# A minibinder against Lactobacillus acylphosphatase

Target, acylphosphatase from Lactobacillus: METREIHVYGLVQGVGFRWCTQILAKKYFLKGWVKNESDGSVNILIQGKDYVLNKFIQELPAAQSPAARIDKIEQKQLTNVAPLTRFTVKY

Starting minibinder: MSEEAREIAENIRELMDDPDIMRALSPRIQARLRRALRKYIRKNGIDLNSPEGLKSVLWFVADFILAALKGNVAELERIERRAARQ

Modelled complex:
Amino acid sequence: METREIHVYGLVQGVGFRWCTQILAKKYFLKGWVKNESDGSVNILIQGKDYVLNKFIQELPAAQSPAARIDKIEQKQLTNVAPLTRFTVKY
Amino acid sequence: MSEEAREIAENIRELMDDPDIMRALSPRIQARLRRALRKYIRKNGIDLNSPEGLKSVLWFVADFILAALKGNVAELERIERRAARQ
Repeated sequence: METREIHVYGLVQGVGFRWCTQILAKKYFLKGWVKNESDGSVNILIQGKDYVLNKFIQELPAAQSPAARIDKIEQKQLTNVAPLTRFTVKY
Repeated sequence: MSEEAREIAENIRELMDDPDIMRALSPRIQARLRRALRKYIRKNGIDLNSPEGLKSVLWFVADFILAALKGNVAELERIERRAARQ
């Protein structure tokens, strides 16, 4: 089981980004959360098998409405993160 | 039912009953989803007690809702046609 933190920059708040992200994560049975950040970016944490995480990240841009614009995606692998049991939208 | 199947069923319920997601869909789109899902389960003989059957339902529901939220009318119709065929 792997954990990744993903930061998404662009026009990604107020455009349904967190809802579409939640639906995609639940589709792939991933655990984690998605949260708006004060700098206008979106932060995502996902846990699952590495190949599923790769598939989620690959599909993430296409899952969003046309109102969203992704300018940059940064990701990093995390270690020592406790297993989560759900995927949630944080406020 | 297994723990895996129960967790998948919970994801399905969370998507189908999420008040923010449902509020974003029109009542007509919500009714279309429920009709299409019912046909999909029946036509394909989906085993709702197995993880594999529940995963196929989860994918169907997620794909439908995503297409609806994106306003992709053609994809919605494609999903509905696939539900009726196999």

None of these binders was made or assayed, and all structures and binding effects were computed.

## 1. N11D/W59Q

Relative to the starting design, N11D/W59Q was predicted to favor complex formation. On binder helix 1, N11 had hydrogen-bonded to the backbone of target K26; D11 formed a salt bridge with that lysine instead. On helix 4, Q59 kept the tryptophan's hydrogen bond to the target K27 backbone and exchanged contact with target Y28 for F29. Charge pairing plausibly helped, although neither swap was isolated. This variant became the current lead.

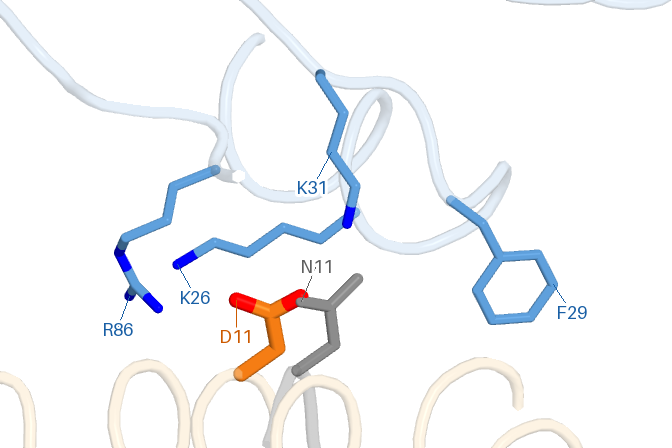
N11D beside target K26, F29, K31 and R86, with the old side chain gray, the new one orange and target residues blue. These views use one predicted model apiece and draw its polar contacts as dashes; the discussion ignores those that don't recur across predictions.

## 2. E7L/D11H/Q59D

With E7L/D11H/Q59D, predicted affinity went sharply down. L7 made no steady contact, H11 lost the salt bridge to target K26, and D59 only grazed target K27, without the backbone hydrogen bond. Losing these two polar links probably contributed, and the current lead stood.

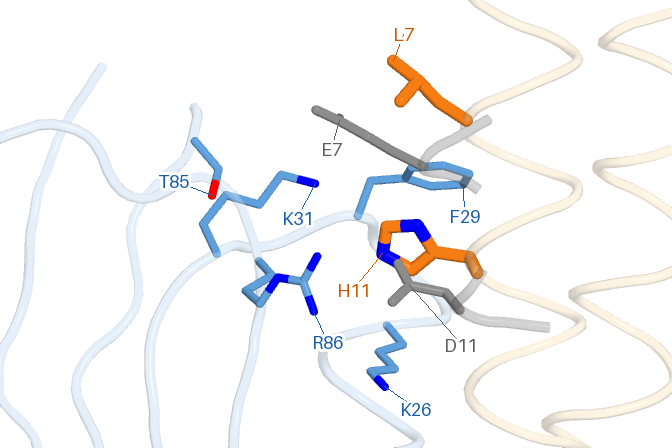
D11H and E7L near target K26, F29, K31, T85 and R86.

## 3. A62L/D63L

When A62L/D63L entered the binder, computed affinity fell steeply, and the variant was dropped. On helix 4, binder A62 had rested against target K27 while D63 paired with its charge. The leucines may have crowded that lysine and left it without an acidic partner, but the variant could not be reliably placed on the target.

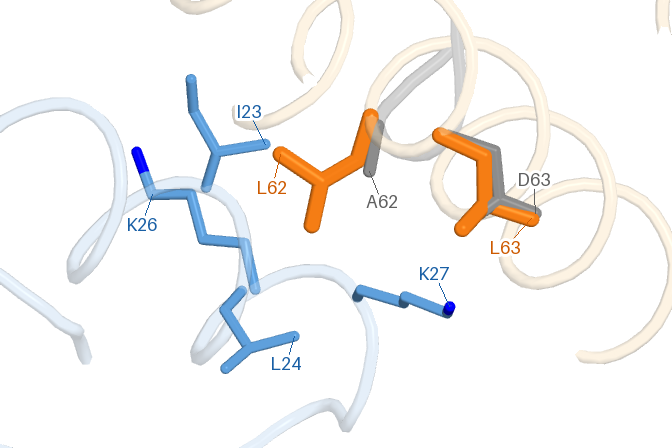
A62L and D63L, overlaid on the current lead's pose, near target I23, L24, K26 and K27.

## 4. L15F/K55L/K70F

Built into the current lead, L15F/K55L/K70F greatly loosened modelled binding and was not kept. Binder L15 had touched target I23 and K26, K55 had lain against target F29, and K70 had hydrogen-bonded to the backbone of target A62. Phenylalanine cannot supply that bond, but without a dependable model of the complex the cause remained open.

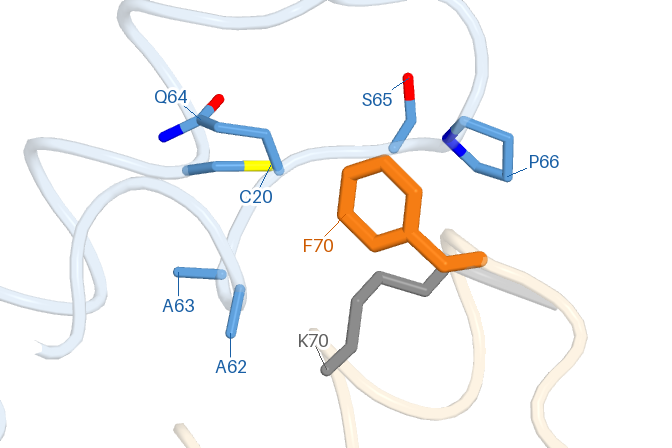
K70F, overlaid on the current lead's pose, near target C20 and A62 through P66.

## 5. L66W/K70L

It appeared that L66W/K70L left predicted affinity much lower. On helix 4, L66 had nestled among target C20, I23, L24 and A63; W66 reached target Q64 but lost I23 and L24, suggesting that the ring fitted this nonpolar patch poorly. L70 gave up the hydrogen bond to target A62 and merely brushed the adjoining loop. Neither swap was retained.

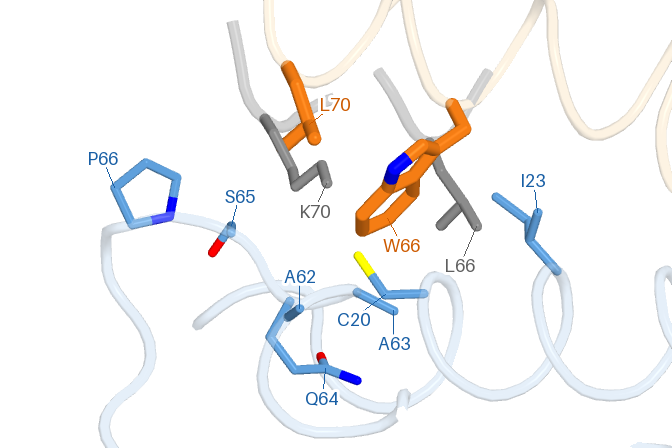
L66W and K70L near target C20, I23 and A62 through P66.

## 6. N49T/P51A/I65L

The model suggested that N49T/P51A/I65L left affinity higher than before. Binder loop position 49 and helix 4 position 51 made no steady target contact before or after, and L65 met target I23 as isoleucine had. Elsewhere, binder E7 gained a salt bridge to target K31, and L15 reached target Q22. A subtle reseating of the helices was possible, but no single swap could be credited. All three passed into the new current lead.

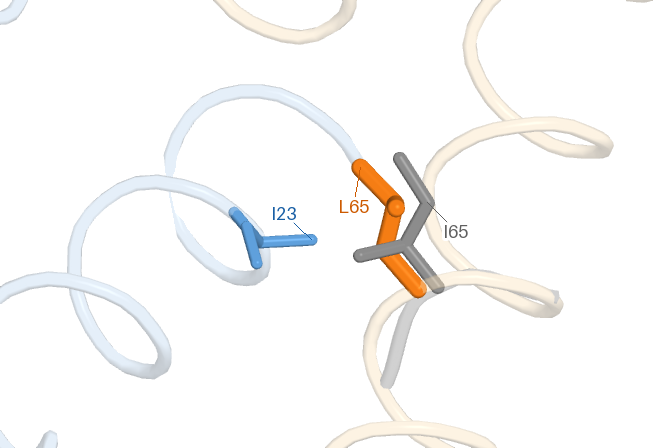
I65L beside target I23.

## 7. D18S/L48V

Relative to the current lead, D18S/L48V seemed to leave predicted complex formation about the same. Both swaps lay in binder loops. Serine removed only a glancing contact with target Q22, and position 48 stayed clear of the target. The pair was not adopted.

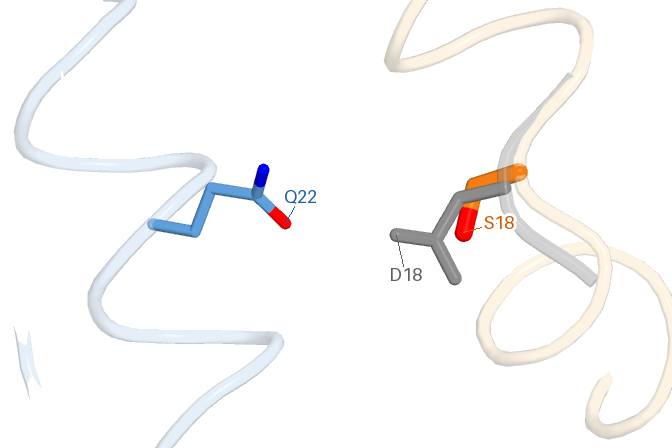
D18S near target Q22.

## 8. E10W/D11I/E14L

For E10W/D11I/E14L, the affinity prediction pointed steeply downward. On helix 1, D11 and E14 had each formed salt bridges with target K26 and R86, and E10 had leaned on that arginine. W10 found no steady partner, I11 still touched target K26, and L14 scarcely reached it. Nonpolar contact apparently could not replace charge pairing here, and the variant was discarded.

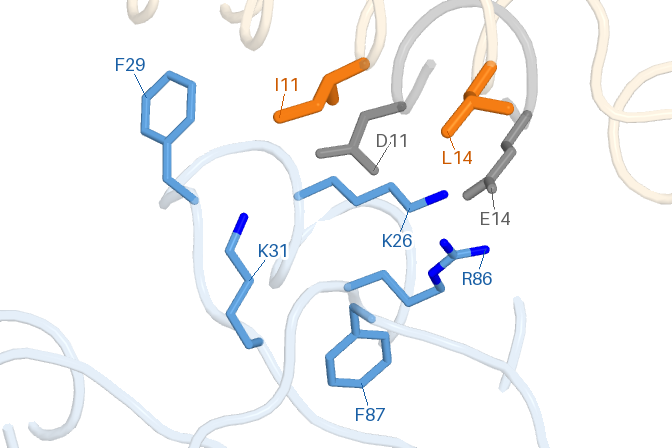
D11I and E14L near target K26, F29, K31, R86 and F87.

## 9. E77R/R78A

When E77R/R78A was introduced, expected affinity held. Neither helix 5 position engaged the target before or after, which probably explained why the altered charges mattered little. The current lead was unchanged.

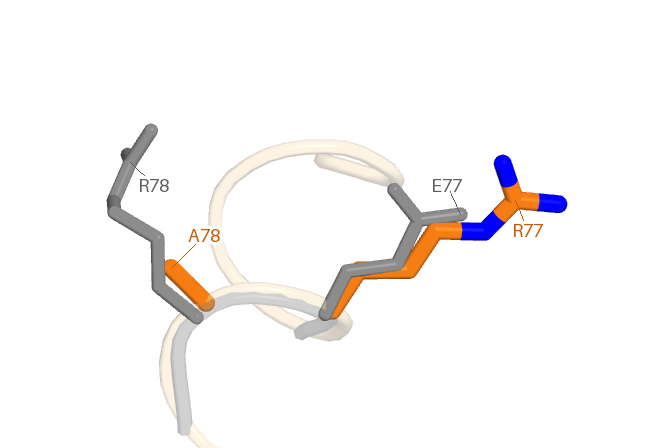
E77R and R78A, with no target residue close enough to draw.

## 10. L25I/L37V/K39T

Placed in the current lead, L25I/L37V/K39T roughly preserved modelled binding. Binder loop position 25 and helix 3 positions 37 and 39 lacked steady target contacts with either set of side chains. The swaps seemed tolerated but were not carried forward.

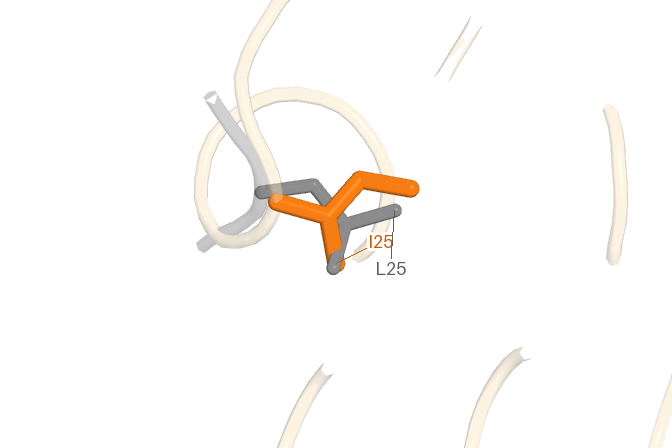
L25I, with no target residue near enough to show.

## 11. A62L/K70Y

By prediction, A62L/K70Y left affinity far lower, and the current lead remained. Leucine added bulk where binder A62 had met target K27, while tyrosine replaced the lysine that bonded to the backbone of target A62. No trustworthy bound arrangement emerged, so either swap or both could have been responsible.

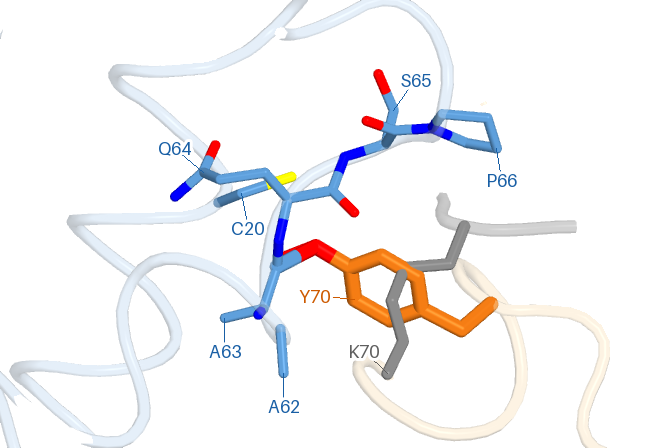
K70Y, overlaid on the current lead's pose, near target C20 and A62 through P66.

## 12. I8L/L33V

The model indicated that I8L/L33V left affinity about where it was. On helix 1, L8 gained a contact with target F29, while helix 3 position 33 stayed out of the interface. Binder L65 lost its contact with target I23, perhaps offsetting the gain. Neither swap was kept.

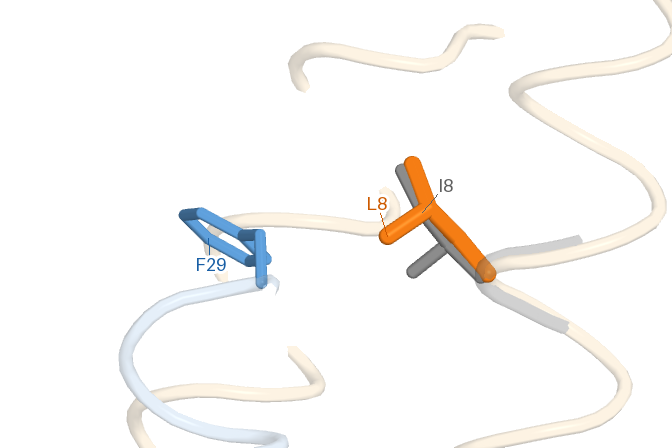
I8L beside target F29.

## 13. A62M/L66Y

Compared with the current lead, A62M/L66Y was predicted to strongly disfavor complex formation and was set aside. Both swaps enlarged helix 4 side chains that already touched the target, position 62 at target K27 and position 66 at target C20, I23 and A63. Crowding was a reasonable inference, although the new complex was too uncertain to show it.

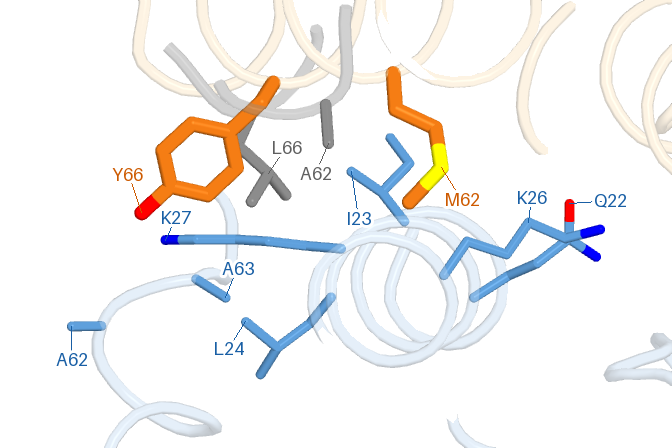
L66Y and A62M, overlaid on the current lead's pose, near target I23, L24, K27 and A63.

## 14. E7L/R35A/N72D

With E7L/R35A/N72D, predicted affinity stayed essentially flat, and the current lead stood. L7 lost the salt bridge to target K31 but kept a backbone hydrogen bond to target R86. Binder positions 35, on helix 3, and 72, in a loop, had no steady contacts. That salt bridge thus looked dispensable, which suggested that D11H or Q59D accounted for the loss in variant 2.

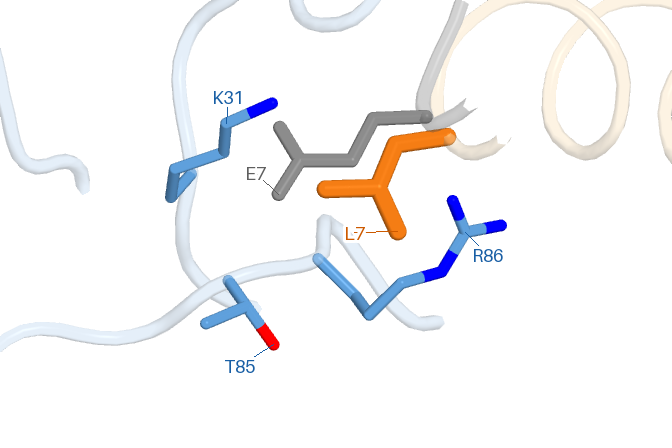
E7L near target K31, T85 and R86.

## 15. E14D/L58I/L65F

When the binder received E14D/L58I/L65F, computed affinity fell. Like their predecessors, D14 paired with target K26 and R86, I58 touched target K26 and F29, and F65 met target I23. Binder E10 even gained a salt bridge to target R86. The contacts did not explain the decline, and the variant was dropped.

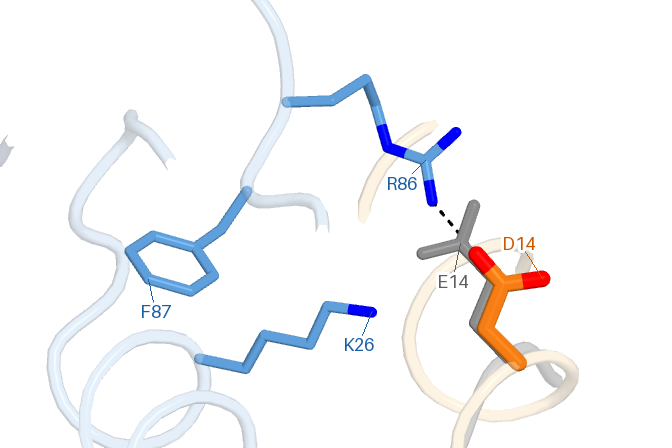
E14D near target K26, R86 and F87.

## 16. E7N/D63R/L69G

Introduced into the current lead, E7N/D63R/L69G loosened predicted binding and was not retained. N7 touched target R86 but lost the glutamate's polar links. R63 replaced the salt bridge to target K27 with a like charge, and G69 gave up contact with target C20. Repulsion and a more flexible helix 4 may both have contributed.

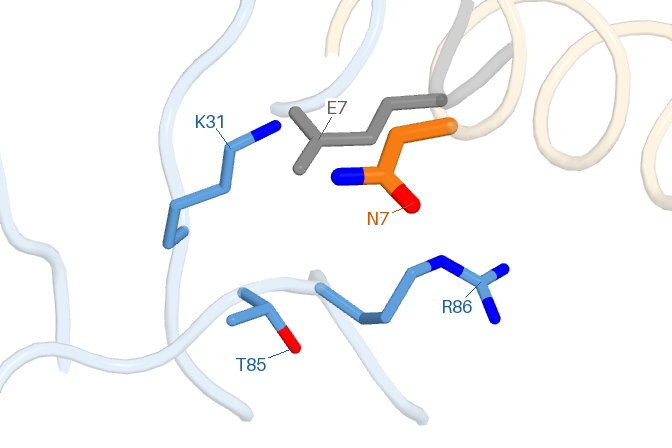
E7N near target K31, T85 and R86.

## 17. D18P/K55W

It seemed that D18P/K55W left modelled affinity lower. In the binder loop, P18 met target W19, while on helix 4, W55 lay against target F29 as lysine had. Binder D20 lost target W19 and I21 lost target I23, although other contacts appeared. Proline may have reshaped the approach to helix 2, but its effect was not isolated. Neither swap was kept.

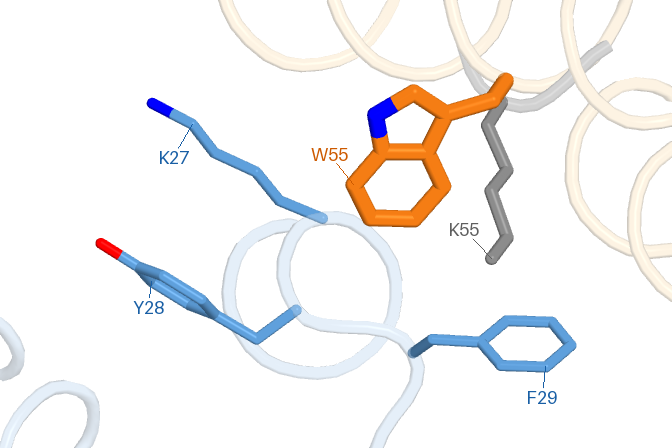
K55W near target K27, Y28 and F29.

## The final design

The best design was variant 6, carrying N11D/N49T/P51A/W59Q/I65L. It was predicted to bind far better than the starting design, through a confidently modelled interface.

Final sequence: MSEEAREIAEDIRELMDDPDIMRALSPRIQARLRRALRKYIRKNGIDLTSAEGLKSVLQFVADFLLAALKGNVAELERIERRAARQ

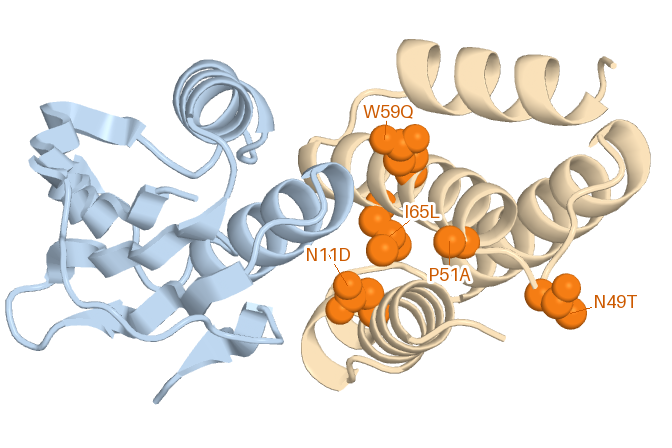
The final complex, with the target pale blue, the binder pale orange and side chains that differ from the start as orange spheres.

## What the predictions favored

On binder helix 1, the predictions favored acidic residues facing target K26 and R86, specifically D11 and E14. Helix 4 did best with Q59 bonding to the target K27 backbone, a small alanine at 62, and D63 pairing with that lysine's charge. Leucines at binder positions 15, 65, 66 and 69 suited the nonpolar patch around target C20 and I23, while binder K70 supplied a hydrogen bond to the backbone of target A62.

The predictions disfavored variants that stripped the acids from binder positions 11, 14 or 63, enlarged 62 or 66, or replaced K70 with a nonpolar or aromatic residue. Swaps away from the interface were mostly neutral. Because every variant combined swaps, these preferences at single positions remained inferences.